# Changing a nanobody against a Caudoviricetes crossover junction endodeoxyribonuclease

The starting design was a 116-residue nanobody (VHH) modelled against a crossover junction endodeoxyribonuclease from unclassified Caudoviricetes, possibly a single domain of it. Numbering is sequential along each chain.

Target: MTIEFTVPYPVRKSAWTKRYGFNAYWAGKKPCVRAADARDLEALVRLCLRQQGIPVRLFEKPVTISFWHNTRMDIDNHAAIEKMTVDAIKGWLLRNDDRRHYREKHSFFHDENYMRVVISDEA

Starting nanobody: EVQLQASGGGLVQAGGSLRLSCAASRSISDFLTMGWYRQAPGKQRELVASITINGLKYYPDSVKGRFAISRDNAENTVYLQMNSLKPEDTAVYYCNTYVDPYREFWGQGTQVTVSS

Folding the sequences together gives this model.
């Protein structure tokens, strides 16, 4: 089974990287600010799932999740965004994000004005 | 604050077409999503089309291939073109927007009635 959804960037893409990029995530934010940033990104992801007609359906087999980004950040600096995205799909597409349920992650660049996310249990 | 005005409903025979319009009180260029929902008597409101800020569109299987959503940012308006209408499409149609994940706004409904 393969599920795909997209998460649009804000009008000013710099707001995305300034708030959710790796350096912003580790910039010594207070715990409440970090939690609010995570909650806001998770709310956006769940809205995208709903508005793109992605049914609540837990994968039964271990999954690979692939991400496509279009930002100026180095590829590894998307790790916080990817983590918060996976947290948002728990209970919707994933039972849990441990190694028994989520085996592989892949990160790519693309030229589209959104983050693309593909979840698959197919090798 | 956003006000949405839906229009274009009416009575049409099965197999006919209608175009609904949803005019916004301000620029729609930064709205995260806009969508059309419908509600028939005694049923829950259901999404029938959505369009993202980046132009990505979604339709449920019940209307896919028959309905088309489009956005005109210059006119601050979202359209729903409904073709090949069936009696089961009879409902009050509503437009809505999520300006962001937390702020949702609804228009008043417009009645669509499809006679057999």
């Amino acid at each position: 089974m393969t599920i795909e959804f997209t998460v649009p960037y804000p009008v000013r893409k710099s707001a995305w990287t300034k708030r959710y990029g790796f350096n912003a995530y580790w910039a010594g934010k207070k715990p409440c600010v970090r939690a609010a940033d995570a909650r806001d990104l998770e709310a956006l992801v769940r809205l995208c799932l709903r508005q793109q007609g992605i049914p609540v359906r837990l994968f039964e087999k271990p999954v690979t999740i692939s991400f496509w980004h279009n930002t100026r950040m180095d590829i590894d600096n998307h790790a916080a965004i990817e983590k918060m995205t996976v947290d948002a799909i728990k209970g919707w597409l994933l039972r849990n994000d441990d190694r028994r349920h989520y085996r592989e992650k892949h990160s790519f660049f693309h030229d589209e004005n959104y983050m693309r996310v593909v979840i698959s249990d197919e090798a | 604050e956003v006000q949405l005005q839906a229009s274009g409903g009416g009575l049409v025979q099965a197999g006919g077409s209608l175009r609904l319009s949803c005019a916004a009180s301000r620029s729609i260029s930064d709205f995260l999503t806009m969508g059309w929902y419908r509600q028939a008597p005694g049923k829950q409101r259901e999404l029938v089309a959505s369009i993202t800020i980046n132009g990505l569109k979604y339709y449920p299987d019940s209307v896919k291939g028959r309905f088309a959503i489009s956005r005109d940012n210059a006119e601050n308006t979202v359209y729903l073109q409904m073709n090949s209408l069936k009696p089961e499409d009879t409902a009050v149609y509503y437009c809505n927007t999520y300006v962001d994940p937390y702020r949702e706004f609804w228009g008043q409904g417009t009645q669509v009635t499809v006679s057999s």

The nanobody lay across a target helix, with CDR1 and CDR3 against D40, A43, L44 and L47, and its framework against Q51. CDR2 reached the helix end and the neighboring target residues T6, P8 and N113. All structures and effects on binding described here were computed, not measured.

## 1. Y102Q

Y102, in the nanobody's CDR3, hydrogen-bonded to target D40 and packed against D40 and A43. Glutamine was strongly disfavored by the calculation. It kept the hydrogen bond but lost the packing, suggesting that the ring mattered.

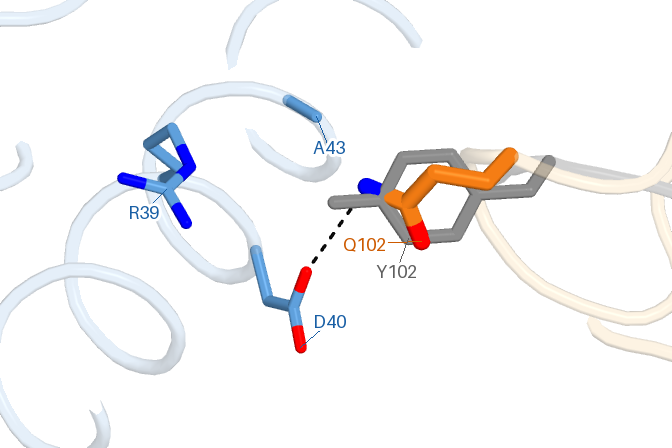
Y102Q beside target R39, D40 and A43, with the old side chain gray, the new one orange and the target's residues blue. Dashes in these pictures mark polar contacts in a single prediction; the discussion ignores those that don't recur across predictions.

## 2. L56Y

In CDR2, L56 rested on target strand residue T6. The calculation favored tyrosine, and this mutant became the current lead. The ring kept T6 and added target Q52 and Y114, probably spanning surface beyond leucine's reach.

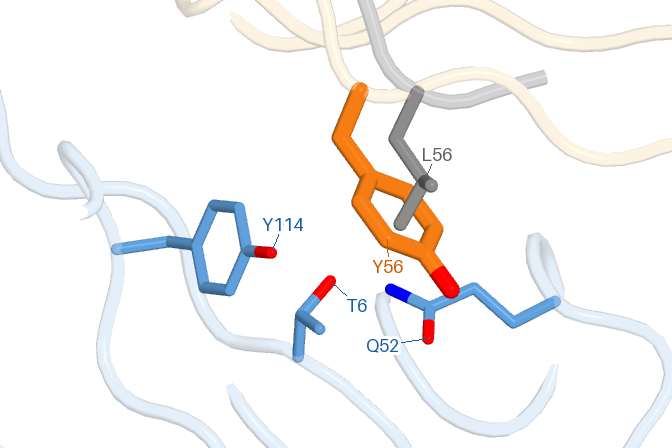
L56Y with target T6, Q52 and Y114.

## 3. Y102G

This change removed the nanobody side chain lying against target D40 and A43. It was heavily disfavored. No reliable binding pose emerged, consistent with the tyrosine anchoring CDR3, although glycine may also have loosened the loop.

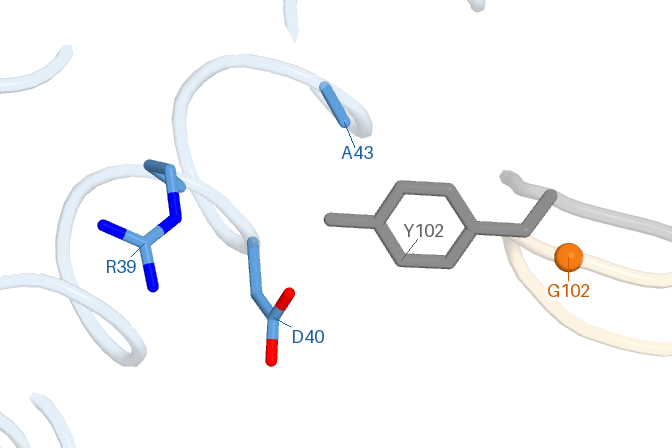
Y102G overlaid on the earlier pose, near target R39, D40 and A43.

## 4. L32Y

L32, in CDR1, touched target L44 and L47. The calculation strongly disfavored tyrosine. It added packing on target P8 and C48 and a hydrogen bond to the P8 backbone, but nanobody Y56 lost target Y114. The larger residue may have displaced CDR2.

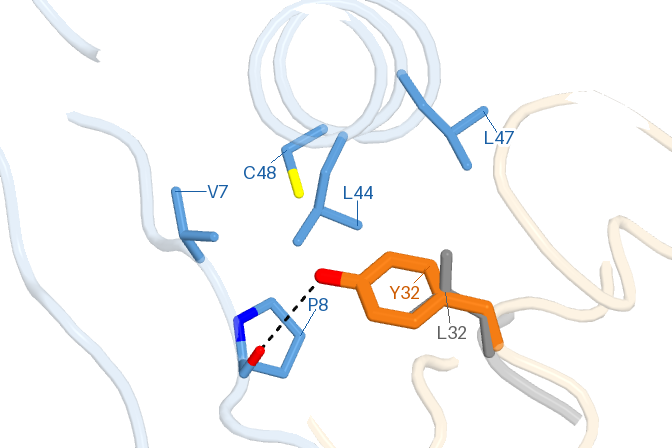
L32Y among target V7, P8, L44, L47 and C48.

## 5. Y102T

Threonine replaced the nanobody tyrosine that met target D40 and A43. This mutant was sharply disfavored, and its placement on the target was uncertain. A hydroxyl on a short side chain apparently could not stand in for the ring's reach and surface.

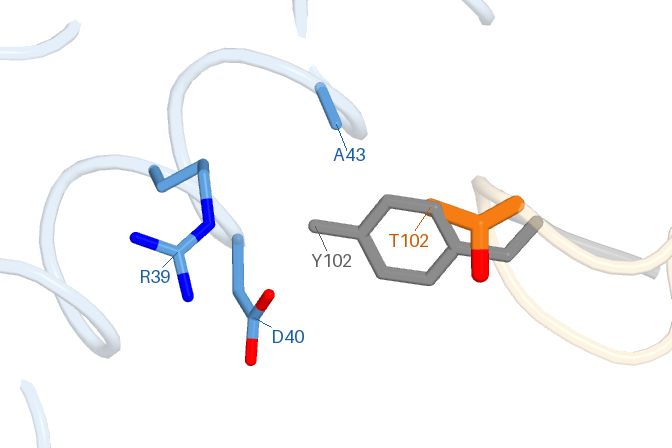
Y102T near target R39, D40 and A43.

## 6. S50N/Y58E

In CDR2, S50 hydrogen-bonded to the backbone of target Q51, while Y58 lay on target Q52 and G53. Together the changes were strongly disfavored, yielding no dependable pose. Crowding at 50 or a charge at 58 could have been responsible, but their effects could not be separated.

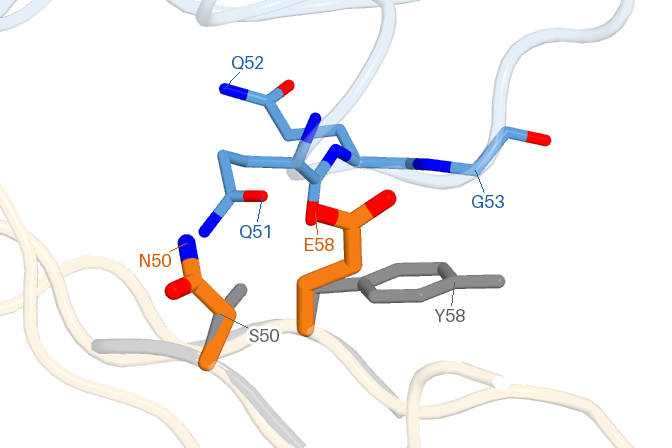
S50N/Y58E overlaid on the earlier pose, beside target Q51, Q52 and G53.

## 7. T33L

CDR1 residue T33 only grazed target Q51. The calculation disfavored leucine by a wide margin. It packed against target L47 and Q51, while nanobody L32 lost its contact with that L47, so the extra bulk may have pushed its neighbor aside.

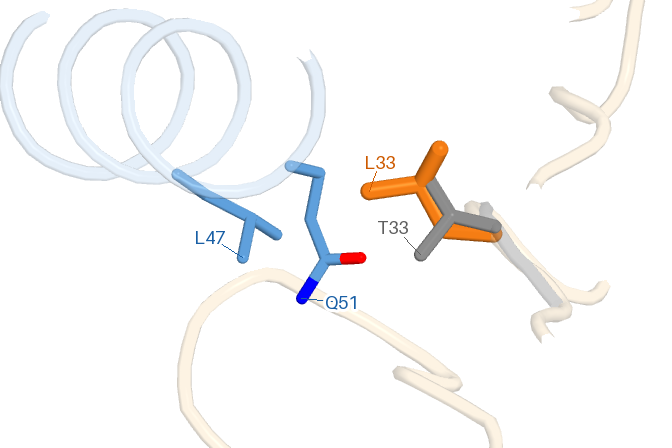
T33L with target L47 and Q51.

## 8. I53L

In the current lead, CDR2 residue I53 touched target loop residue V11. The calculation was indifferent to leucine, and I53 stayed. Leucine reached target P10 as well as V11, but either hydrophobic shape seemed adequate.

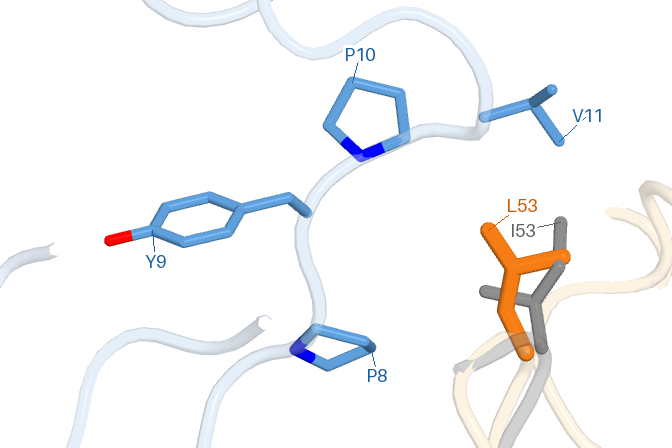
I53L along target P8, Y9, P10 and V11.

## 9. L32F

Phenylalanine replaced the CDR1 leucine resting on target L44 and L47. It was strongly disfavored. The ring added target P8 and C48, and nanobody Y98 gained a hydrogen bond to target R50, yet nanobody Y56 again lost target Y114. Both aromatics at 32 thus seemed to conflict with this version of CDR2.

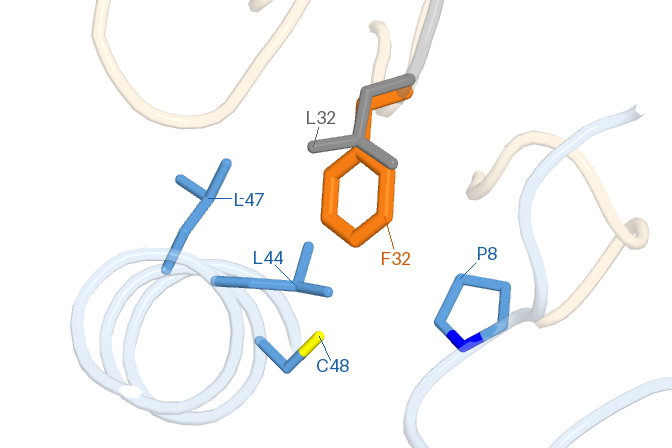
L32F among target P8, L44, L47 and C48.

## 10. T52F/Y56H

Within CDR2, T52 touched target P8, and Y56 touched target T6, Q52 and Y114. The pair was favored by the calculation and became the current lead.

F52 packed on target P8 and C48, and H56 on P8 and Y114. Nanobody Y58 gained a hydrogen bond to the target Q52 backbone, while S50 lost its bond to target Q51. Phenylalanine plausibly filled hydrophobic space between strand and helix, with the smaller histidine making room, but neither change was tested alone.

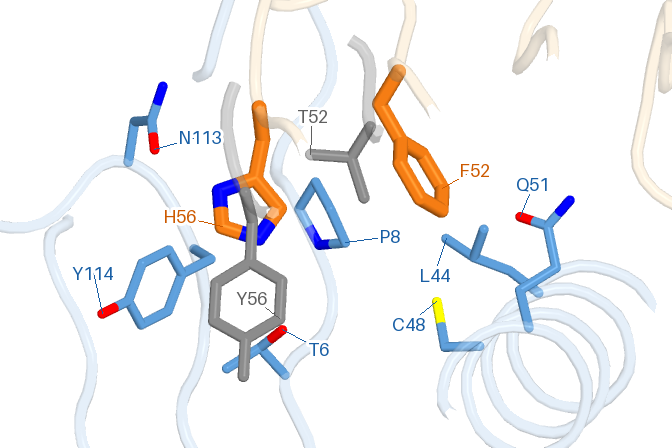
T52F/Y56H with target T6, P8, L44, C48, Q51, N113 and Y114.

## 11. P101W

CDR3 residue P101 sat against target A43 and L44. Tryptophan was heavily disfavored, and the complex could not be modelled with confidence. The indole may have been too large for this helix face, or the loop may have needed proline's rigidity.

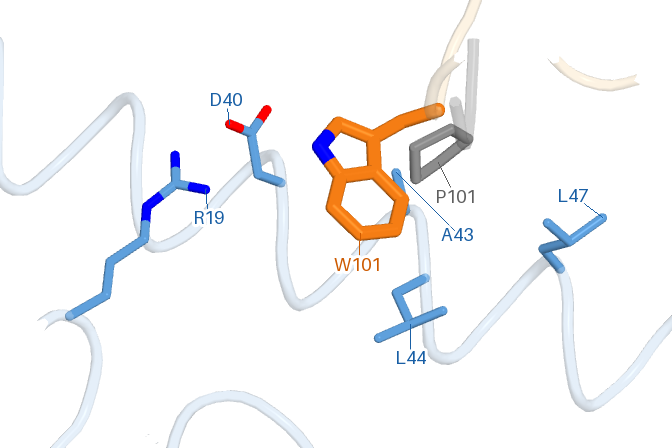
P101W near target R19, D40, A43, L44 and L47.

## 12. Y58D

Nanobody Y58 packed on target Q51 and Q52 and hydrogen-bonded to the Q52 backbone. Aspartate was neither favored nor disfavored, so the current lead stood. It only brushed target Q52, and nanobody Y102 lost backbone hydrogen bonds to target R39 and D40. The contacts did not explain this tolerance, though the ring at 58 appeared dispensable.

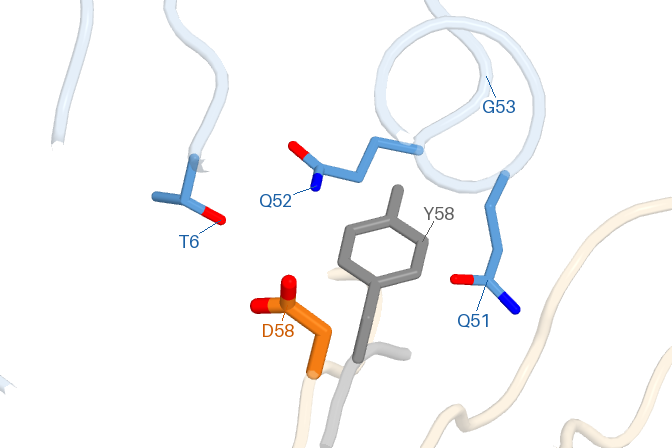
Y58D beside target T6, Q51, Q52 and G53.

## 13. Y98V

Y98, in CDR3, packed on target L47 and hydrogen-bonded to target R50. The calculation disfavored valine. It kept the L47 contact but not the bond. Nanobody Y37 bonded to R50 instead, while Y102 lost its bonds to the target R39 and D40 backbone. The long, polar-tipped tyrosine probably helped seat CDR3.

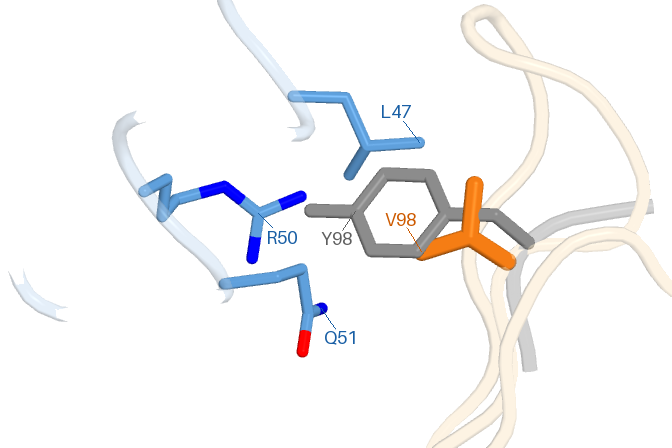
Y98V with target L47, R50 and Q51.

## 14. F52I/Y98I

Nanobody F52 touched target P8 and C48, and Y98 engaged target L47 and R50. The double mutant was strongly disfavored and gave no trustworthy pose. Isoleucine, like valine, could not hydrogen-bond to R50, and losing the ring at 52 may have added to the cost.

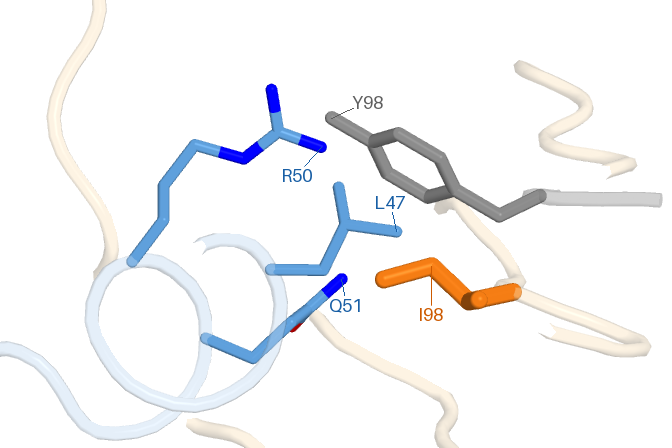
The Y98I change near target L47, R50 and Q51.

## 15. L32Y

In the current lead, which carried F52 and H56, nanobody L32 packed only on target L44. Tyrosine was favored by the calculation, making this mutant the current lead.

As in mutant 4, Y32 packed on target P8, L44, L47 and C48 and hydrogen-bonded to the P8 backbone. Nanobody T33 gained target L47, F52 gained Q51, and S50 recovered its bond to Q51, although N54 lost target Y9 and H56 lost P8. Since the same change had been strongly disfavored with T52 and Y56, the altered CDR2 probably let the ring fit.

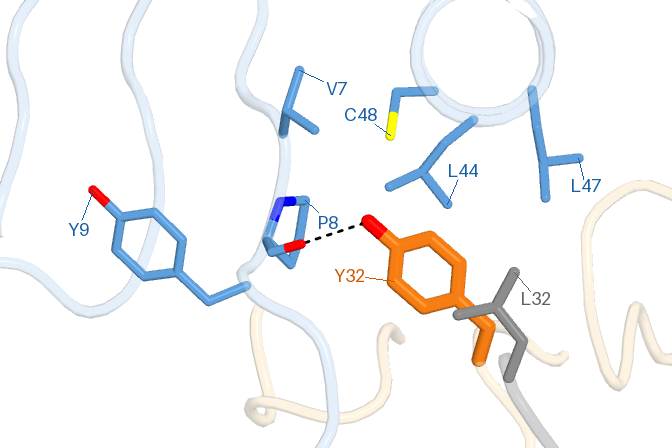
L32Y among target V7, P8, Y9, L44, L47 and C48.

## 16. Y32A

Nanobody Y32 bridged target P8 and helix residues L44, L47 and C48. Alanine was disfavored. It retained only a glancing contact with target L47, suggesting that the tyrosine's packing, its hydrogen bond or both contributed in this setting.

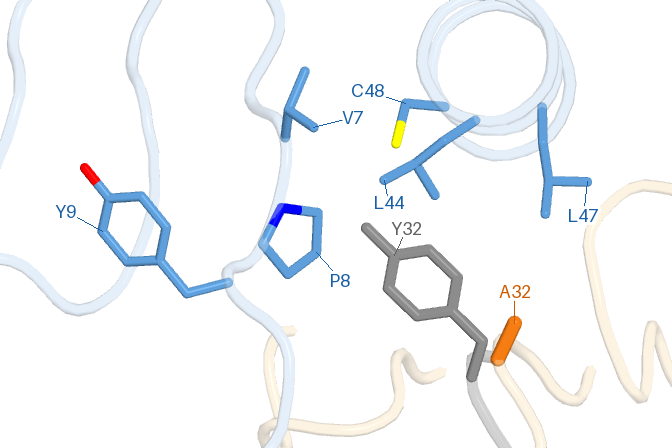
Y32A among target V7, P8, Y9, L44, L47 and C48.

## 17. Y58F

Y58, in CDR2, lay against target Q52 and G53. Phenylalanine made essentially no difference to the calculation and was not carried forward. It kept both contacts, so the hydroxyl seemed to add little.

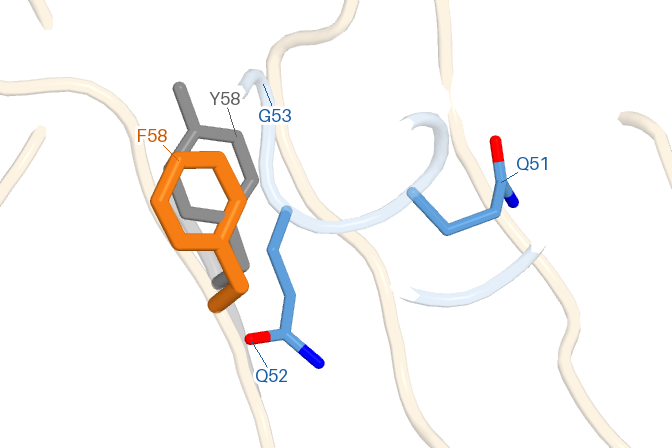
Y58F beside target Q51, Q52 and G53.

## The final design

The best design was mutant 15, which differed from the start by L32Y/T52F/L56H. The calculation favored it far above the start and modelled its interface with confidence.

Final nanobody: EVQLQASGGGLVQAGGSLRLSCAASRSISDFYTMGWYRQAPGKQRELVASIFINGHKYYPDSVKGRFAISRDNAENTVYLQMNSLKPEDTAVYYCNTYVDPYREFWGQGTQVTVSS

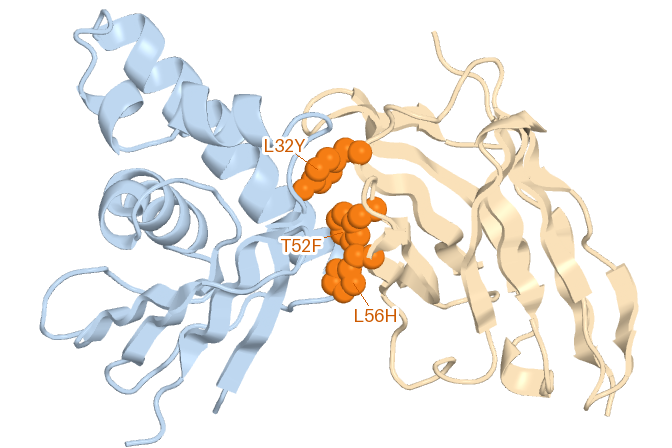
The final complex, with the target pale blue, the nanobody pale orange and the side chains that differ from the start as orange spheres.

## What the predictions favored

The predictions favored aromatic side chains over the hydrophobic patch formed by target P8, L44, L47 and C48. Nanobody Y32 and F52 covered it, with Y32 also bonding to the P8 backbone and H56 bonding to target T6 alongside. These positions worked as a set: a ring at 32 was favored only once F52 and H56 were present.

Along the helix, the calculation preferred a CDR3 with Y102 against target D40 and A43, a compact P101, and Y98 reaching target R50. Nanobody Y37 and S50 hydrogen-bonded to target Q51, and N54 to the target N113 backbone, though none was changed alone. Positions 53 and 58 of the nanobody were more permissive, accepting leucine at 53 and phenylalanine or aspartate at 58.

The predictions argued against smaller, nonaromatic residues at nanobody positions 98 and 102, alanine at 32, leucine at 33, tryptophan at 101, and the S50N/Y58E and F52I/Y98I pairs. Extra contacts at one residue did not ensure better predicted binding, particularly when other residues lost theirs.